Biochemist: A tyrosine on one of the target's strands marks this site, with a helix alongside. The target is a bacterial DUF4440 domain-containing protein: MDVALARALERVADGLAAMAVGNPGPYAACWADSADVTLFGAWGPIEKGHHAVTRTFEWVGSRFSDGELVPRYEVVDVSGDLAYTVGLEQGTVRTDDGEARPMTIRVTHVYRRIEDDWWLVHRHADFPPADQRRG

The starting design is a 92-residue minibinder: NKKEIKKIRKEMRKIIKKIMKLMKEIMKLIRELIKNNGGDDGKENDDKIIEIINLMTEIRRYFRRLRRLMGNPEFKEFFKELMKEFFKEFFQ

In silico complex, binder last:
């Protein structure tokens, strides 16, 4: 594994922790400043472009307080200047209205290497349906 | 009140013990990677590296919990006492 990618994963984990307490800036800073970045979030429509994606993070951060959100990876894979991770984000969050609630999100992140650093270019996240079984 | 303070101090001890356990697990995985002498880029080594990343992320979560508790000055002094106790255990 590339040391630069490991550092990027650390920055993303720090950004998610900051997001969970209402500070979206560090996570947003992990994203490439590009018209081509995309977000398919657990809430809301698909977003395209750095501006739209970071505005969504500002909205999400404004809703969270006093929480924790921690990634756990099943896959970290690199091919040339692309990398992706597959895993969960887990923790507890408090939203505007209430009590802290447990949260588990299935997440794929895609990164691109730009000048020796790795930047997020795509996030796909969802909540598994409660009654979705194979067979 | 005294019951609440005791509860929080007990929680801080649990958090520090958990961090120590996670650090020992990371050290074990690092020793296994070094014993494998680097030339093996097999799936087993990749899985160990991913687990080290996951364990480090958990340790950082527990440190954030401690930092929030230490926002109260009363518990900053208790944390310093715990760190002294922790170092004594390590050097015995």
């Amino acid at each position: 594994m590339d040391v630069a990618l490991a550092r990027a994963l650390e920055r993303v984990a720090d950004g998610l922790a900051a997001m969970a307490v209402g500070n979206p800036g560090p996570y947003a800073a992990c994203w490439a400043d590009s018209a081509d970045v995309t977000l398919f979030g657990a809430w809301g429509p698909i977003e395209k472009g750095h501006h739209a994606v970071t505005r969504t993070f500002e909205w999400v951060g404004s809703r969270f307080s006093d929480g924790e959100l921690v990634p756990r990876y099943e896959v970290v894979d690199v091919s040339g200047d692309l990398a992706y991770t597959v895993g969960l984000e887990q923790g507890t969050v408090r939203t505007d209205d209430g009590e802290a609630r447990p949260m588990t999100i299935r997440v794929t992140h895609v990164y691109r290497r730009i000048e020796d650093d790795w930047w997020l270019v795509h996030r796909h996240a969802d909540f598994p349906p409660a009654d979705q079984r194979r067979g | 009140n005294k019951k609440e303070i005791k509860k929080i101090r007990k929680e801080m001890r649990k958090i520090i013990k958990k961090i120590m356990k996670l650090m020992k697990e990371i050290m074990k995985l690092i020793r296994e990677l070094i014993k494998n002498n680097g030339g093996d880029d097999g799936k087993e080594n990749d899985d160990k590296i991913i687990e080290i990343i996951n364990l480090m992320t958990e340790i950082r979560r527990y440190f954030r919990r401690l930092r929030r508790l230490m926002g109260n000055p009363e518990f900053k002094e208790f944390f310093k006492e715990l760190m002294k106790e922790f170092f004594k255990e390590f050097f015995q």

How do they meet?

Structural biologist: The binder's second helix lies across target Tyr73, its strand and the neighbouring helix. All structures and binding effects here are computed predictions, not laboratory measurements.

Biochemist: Each step alters the best design so far and is compared with it. Is it true, as my colleague thinks, that changing binder threonine 57 to isoleucine and arginine 60 to lysine weakens predicted binding?

Structural biologist: No, predicted binding is stronger, and both replacements are carried forward. Thr57 rests against target Val70 and Pro71, whereas Ile57 reaches Ala13, Pro71 and Tyr73, a patch that plausibly prefers a nonpolar partner. Lys60 keeps the salt bridge to target Asp14 but loses Glu10. Neither replacement can take sole credit.

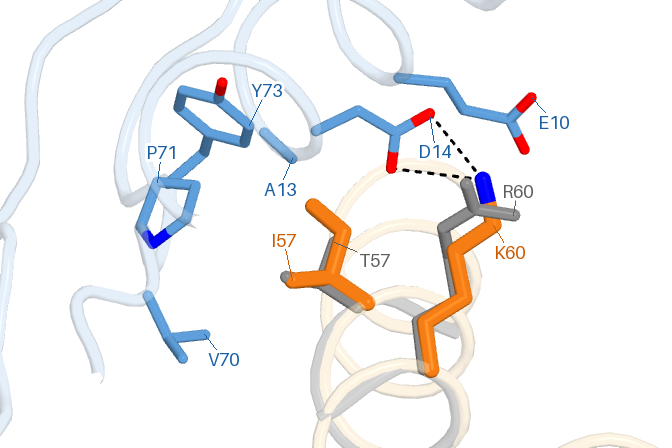
Threonine 57 to isoleucine and arginine 60 to lysine, old side chains gray and new orange, with target Ala13, Asp14, Pro71 and Tyr73 in blue. These views use one predicted model apiece and draw its polar contacts as dashes; a bond that most other predictions lack is treated as absent in the text.

Biochemist: How would you characterise the impact of arginine 61 to alanine with arginine 64 to leucine?

Structural biologist: The modelled bound state is essentially unaltered, so neither is kept. Ala61 retains target Val70 but not Glu68, Leu64 only grazes target Ala17, and binder Ile53 leaves target Tyr73. Both arginines may be dispensable, or the effects may cancel.

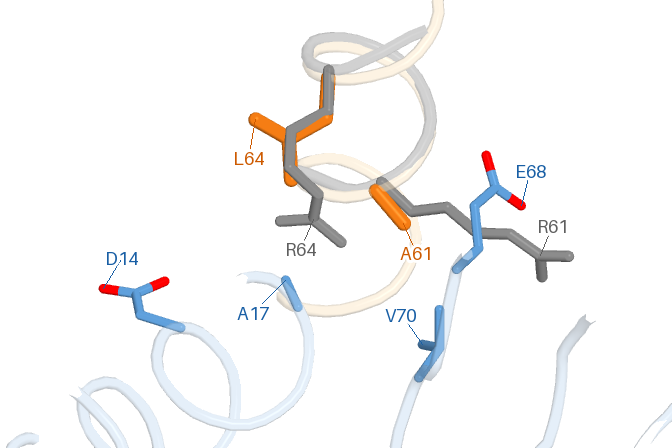
Arginine 61 to alanine and arginine 64 to leucine, with target Ala17, Glu68 and Val70.

Biochemist: Is predicted binding better with isoleucine 53 to glutamate and lysine 60 to phenylalanine?

Structural biologist: No, it is predicted to be far worse. Glu53 gives up target Tyr73 and sits near Glu10, a like charge. Phe60 touches that glutamate but cannot replace the bridge to target Asp14. Adding negative charge while removing positive charge probably suits this acidic helix badly.

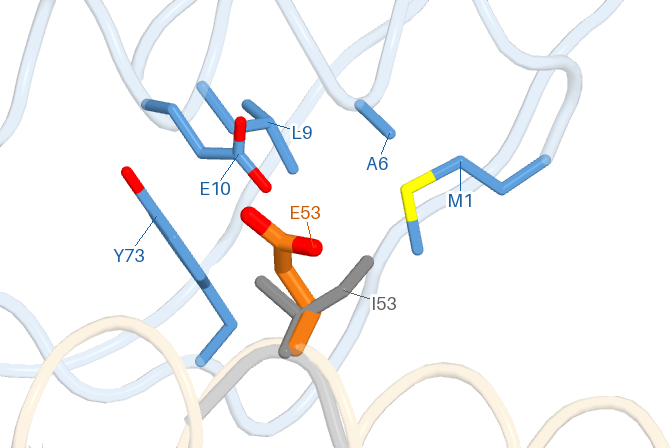
Isoleucine 53 to glutamate, with target Met1, Ala6, Glu10 and Tyr73.

Biochemist: Would you expect isoleucine 50 to valine and arginine 61 to isoleucine to help engagement?

Structural biologist: No, they should hinder it. The smaller Val50 still meets target Tyr73 and Val76. Ile61 keeps target Val70 without Glu68, and binder Arg64 leaves target Ala17. These contacts do not single out a cause.

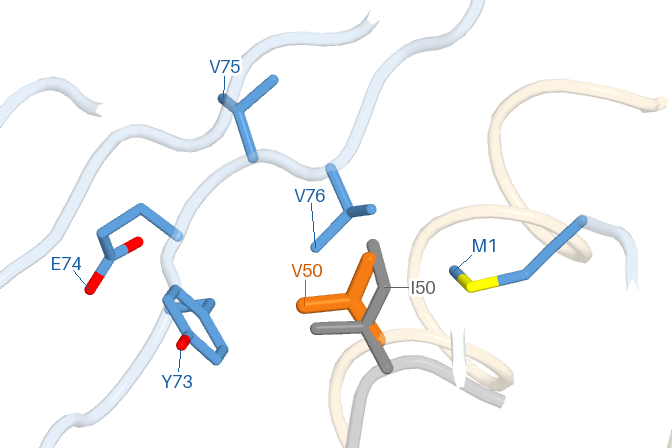
Isoleucine 50 to valine, with target Tyr73 and Val76.

Biochemist: Tell me whether isoleucine 50 to methionine with arginine 61 to phenylalanine gains or loses predicted affinity.

Structural biologist: Neither; predicted affinity is about unchanged, and the pair is dropped. Met50 adds target Glu74 and Val75, while Phe61 preserves contact with target Glu68 and Val70. Binder Asp46 and Ile53 also pick up target Met1 and Leu9, respectively. More contact need not mean a better design.

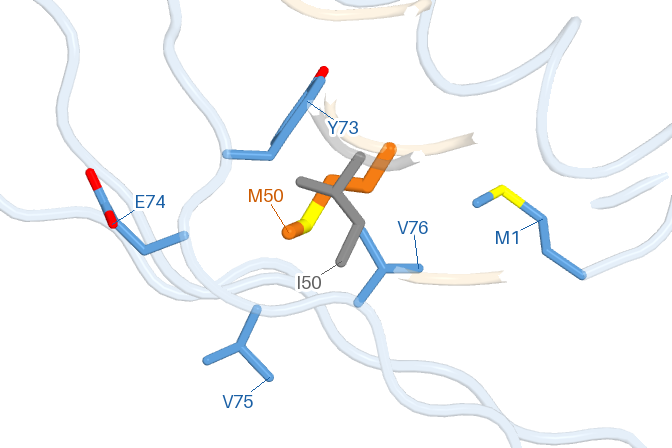
Isoleucine 50 to methionine, with target Tyr73, Glu74, Val75 and Val76.

Biochemist: Does predicted binding weaken, as my colleague thinks, with glutamate 51 to histidine and asparagine 54 to histidine?

Structural biologist: Yes, predicted binding is much weaker. His51 loses the salt bridge to target Arg72. His54 keeps the hydrogen bond to target Tyr73's backbone, but binder Ile50 and Ile53 both come away from that tyrosine. The lost charge pair and disturbed packing may both contribute.

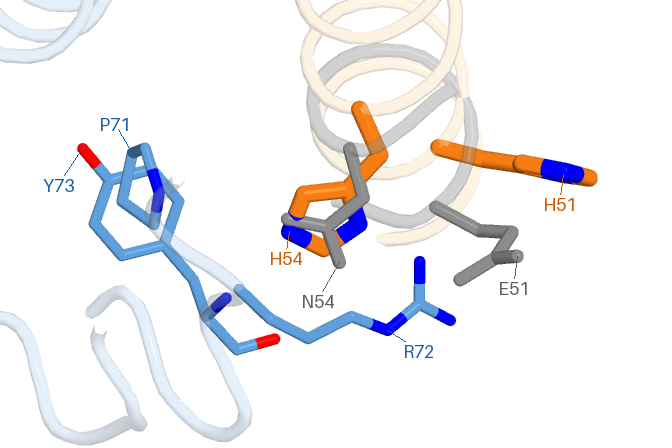
Glutamate 51 to histidine and asparagine 54 to histidine, with target Arg72 and Tyr73.

Biochemist: How do arginine 61 to leucine and arginine 65 to asparagine affect the bound state?

Structural biologist: The modelled bound state is destabilised. Leu61 keeps the arginine's packing partners, but short, neutral Asn65 scarcely reaches target Glu68. That glutamate loses its bridges to both binder Arg65 and binder Arg68, a likely cost.

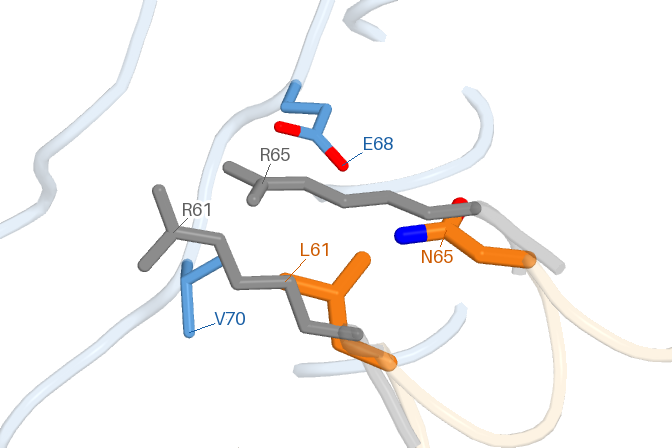
Arginine 61 to leucine and arginine 65 to asparagine, with target Glu68 and Val70.

Biochemist: Is computed binding better with glutamate 51 to glutamine and arginine 65 to lysine?

Structural biologist: No, it is computed to be worse. Neutral Gln51 lets go of target Arg72. Lys65, though still positive, only brushes target Glu68, and binder Arg68 loses its bridge there too. Even conservative replacements can undo charge pairs.

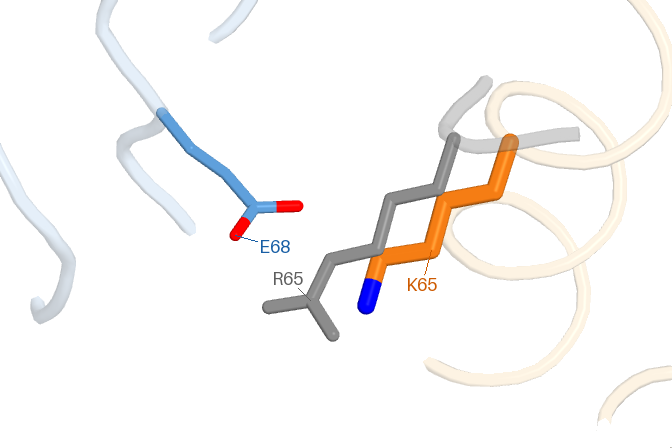
Arginine 65 to lysine, with target Glu68.

Biochemist: Would you expect glutamate 58 to proline and arginine 61 to tryptophan to help?

Structural biologist: No, they should greatly hinder engagement. Position 58 hardly meets the target either way, but proline lacks the amide hydrogen a helix needs and may distort it. Bulky Trp61 adds target Ala17, which binder Arg64 loses, and binder Ile57 leaves target Tyr73. Either replacement could be responsible.

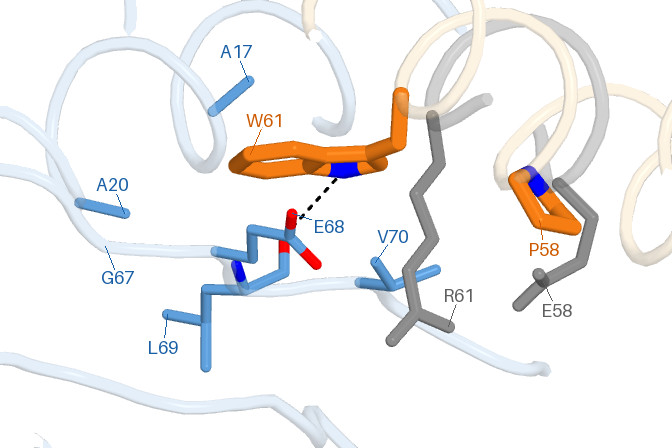
Glutamate 58 to proline and arginine 61 to tryptophan, with target Ala17, Glu68 and Val70.

Biochemist: Does isoleucine 57 to lysine with glutamate 58 to histidine gain or lose predicted affinity?

Structural biologist: It loses a great deal of predicted affinity. The binder cannot be placed reliably, so its new contacts are unknown. My inference is that lysine's charge is unwelcome among target Ala13, Pro71 and Tyr73, although His58 may contribute.

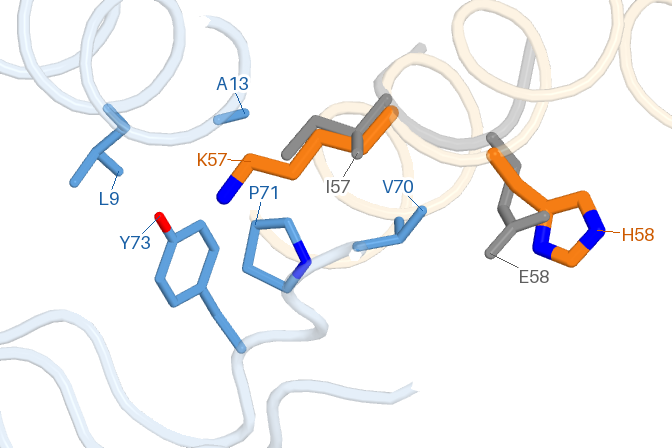
Isoleucine 57 to lysine and glutamate 58 to histidine, overlaid on the earlier pose, with target Ala13, Pro71 and Tyr73.

Biochemist: My colleague expects poorer binding from glutamate 4 to glutamine and glutamate 77 to alanine. Do you agree?

Structural biologist: No, predicted binding is comparable, and neither is kept. They sit in the binder's first and third helices, with no lasting hold on the target before or after.

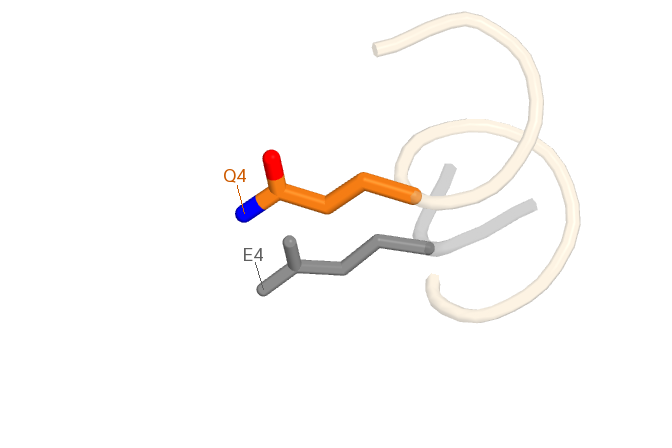
Glutamate 4 to glutamine, with no target residue near enough to draw.

Biochemist: What do leucine 22 to asparagine and arginine 64 to leucine do to the bound state?

Structural biologist: They are predicted to destabilise it. Leu64 loses target Ala17 and binder Ile57 loses target Tyr73, although binder Glu58 gains a bridge to target Arg72. Position 22, in the first helix, stays off the interface. Since Leu64 is tolerated alongside Ala61, polar Asn22 may be unsettling the binder's own fold.

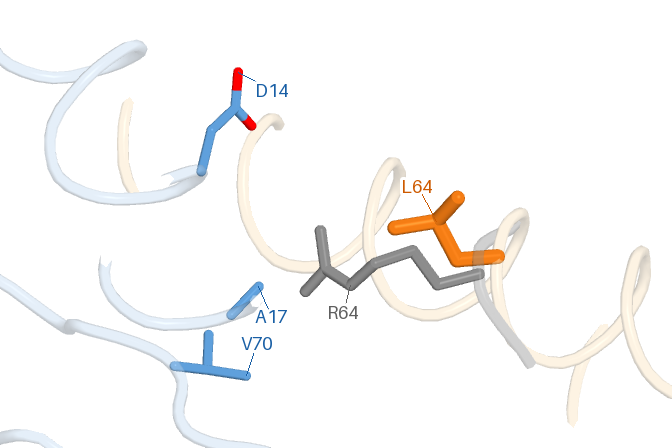
Arginine 64 to leucine, with target Asp14, Ala17 and Val70.

Biochemist: Is modelled binding better with isoleucine 50 to methionine and lysine 60 to tyrosine?

Structural biologist: No, the prediction is far worse, with no trustworthy bound arrangement. Met50 is tolerated alongside Phe61, so suspicion falls on Tyr60, which cannot form lysine's salt bridge to target Asp14.

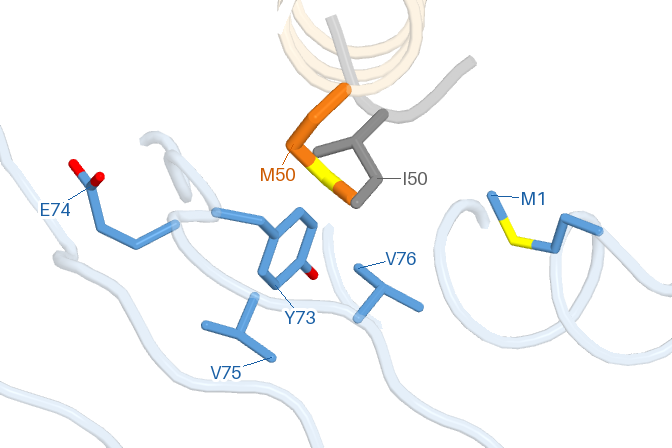
Isoleucine 50 to methionine, with target Met1, Tyr73 and Val76.

Biochemist: Should asparagine 54 to isoleucine and arginine 61 to tyrosine help engagement?

Structural biologist: No, they should hinder it severely, and the binder's placement becomes uncertain. Isoleucine's side chain cannot reproduce Asn54's hydrogen bond to target Tyr73's backbone. That is a plausible cause, though Tyr61 cannot be excluded.

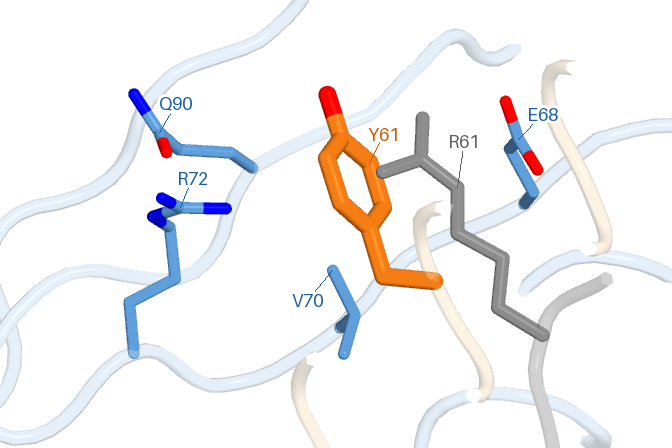
Arginine 61 to tyrosine, with target Glu68, Val70 and Arg72.

Biochemist: Tell me whether arginine 61 to alanine with glycine 71 to threonine gains or loses predicted affinity.

Structural biologist: It gains predicted affinity and becomes the best design so far. Ala61 keeps target Val70 and releases Glu68, as does binder Arg68, while binder Ile53 gains target Leu9. Binder position 71 lies in a loop, with no persistent target contact either way. The contacts do not clearly explain the gain, and Ala61 brings none when paired with Leu64, so the credit stays with the pair.

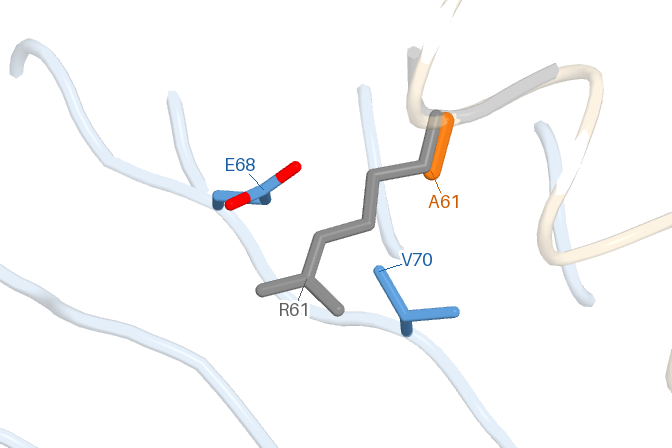
Arginine 61 to alanine, with target Glu68 and Val70.

Biochemist: Is it true, as my colleague thinks, that isoleucine 49 to alanine and phenylalanine 86 to valine weaken predicted binding?

Structural biologist: No, predicted binding is comparable, and neither is adopted. Ala49 nearly loses target Met1, and binder Ile53 leaves target Leu9, suggesting these contacts are not essential. Position 86, in the third helix, remains outside the interface.

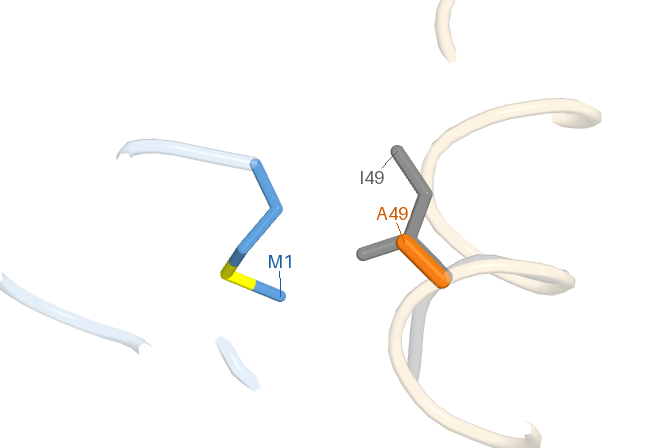
Isoleucine 49 to alanine, with target Met1.

Biochemist: How would you characterise isoleucine 53 to leucine with phenylalanine 79 to tyrosine?

Structural biologist: The modelled bound state is much the same, so the best design so far stands. Leu53, still hydrophobic, keeps target Met1 and Leu9 and adds Tyr73, while binder Lys60 loses a bridge it has regained to target Glu10. Neither residue at 79, in the third helix, steadily touches the target.

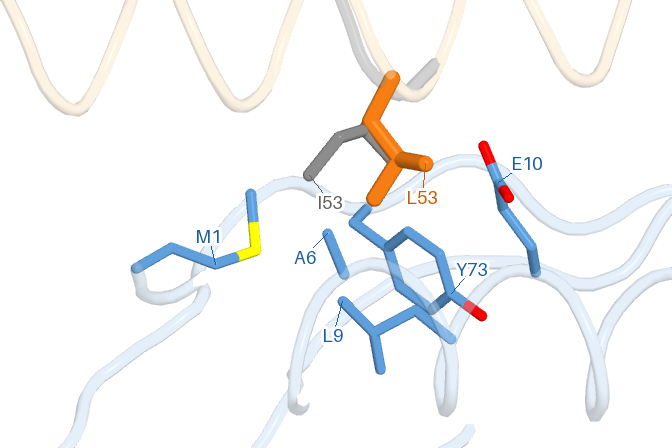
Isoleucine 53 to leucine, with target Met1, Leu9, Glu10 and Tyr73.

Biochemist: Is predicted binding better with glutamate 51 to lysine and arginine 65 to tryptophan?

Structural biologist: No, it is predicted to be worse. Their bridges to target Arg72 and Glu68 vanish, and neither new side chain settles on the target. Binder Arg64 takes up target Glu68, apparently without making up the loss.

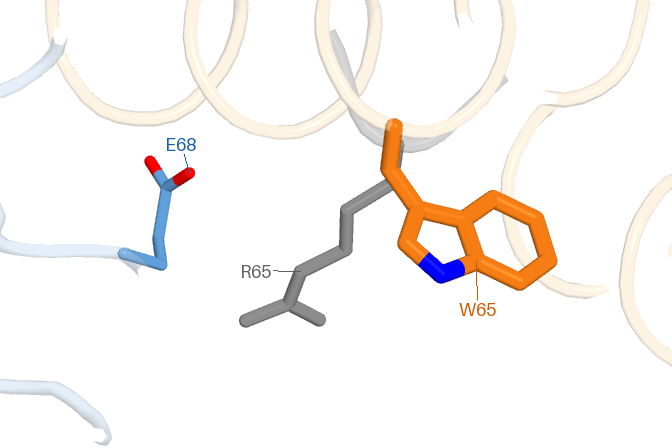
Arginine 65 to tryptophan, with target Glu68.

Biochemist: Which design comes out best overall?

Structural biologist: The one carrying Ile57, Lys60, Ala61 and Thr71, which is predicted to bind better than the start and has a confidently modelled interface: NKKEIKKIRKEMRKIIKKIMKLMKEIMKLIRELIKNNGGDDGKENDDKIIEIINLMIEIKAYFRRLRRLMTNPEFKEFFKELMKEFFKEFFQ

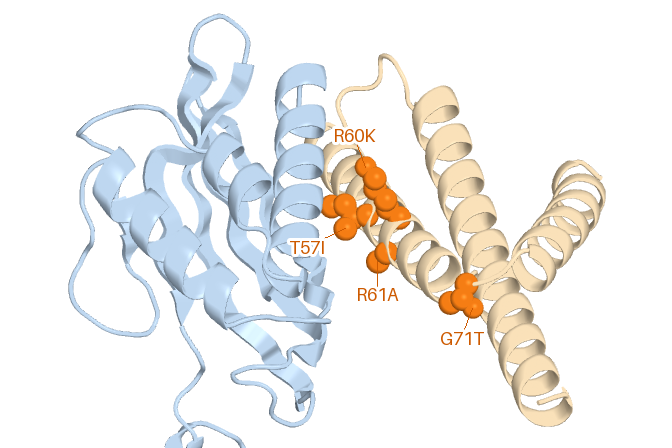
The final complex, target pale blue and binder pale orange, with side chains that differ from the start as orange spheres.

Biochemist: What does this target want from a binder?

Structural biologist: The predictions favour a helix with a hydrophobic stripe: Ile50 against target Tyr73 and Val76, isoleucine or leucine at 53 against target Met1 and Leu9, and Ile57 against target Ala13, Pro71 and Tyr73. Among them, binder Asn54 hydrogen-bonds to that tyrosine's backbone, and alanine suffices at 61, over target Val70.

Around the stripe they favour complementary charges: binder Glu51 for target Arg72, binder Lys60 for target Glu10 and Asp14, and binder Arg65 for target Glu68. Because the replacements come in pairs, individual blame is an inference, but the predictions argue against charge at 53 or 57, aromatics at 60, proline within the binding helix, and giving up Glu51, Asn54 or Arg65.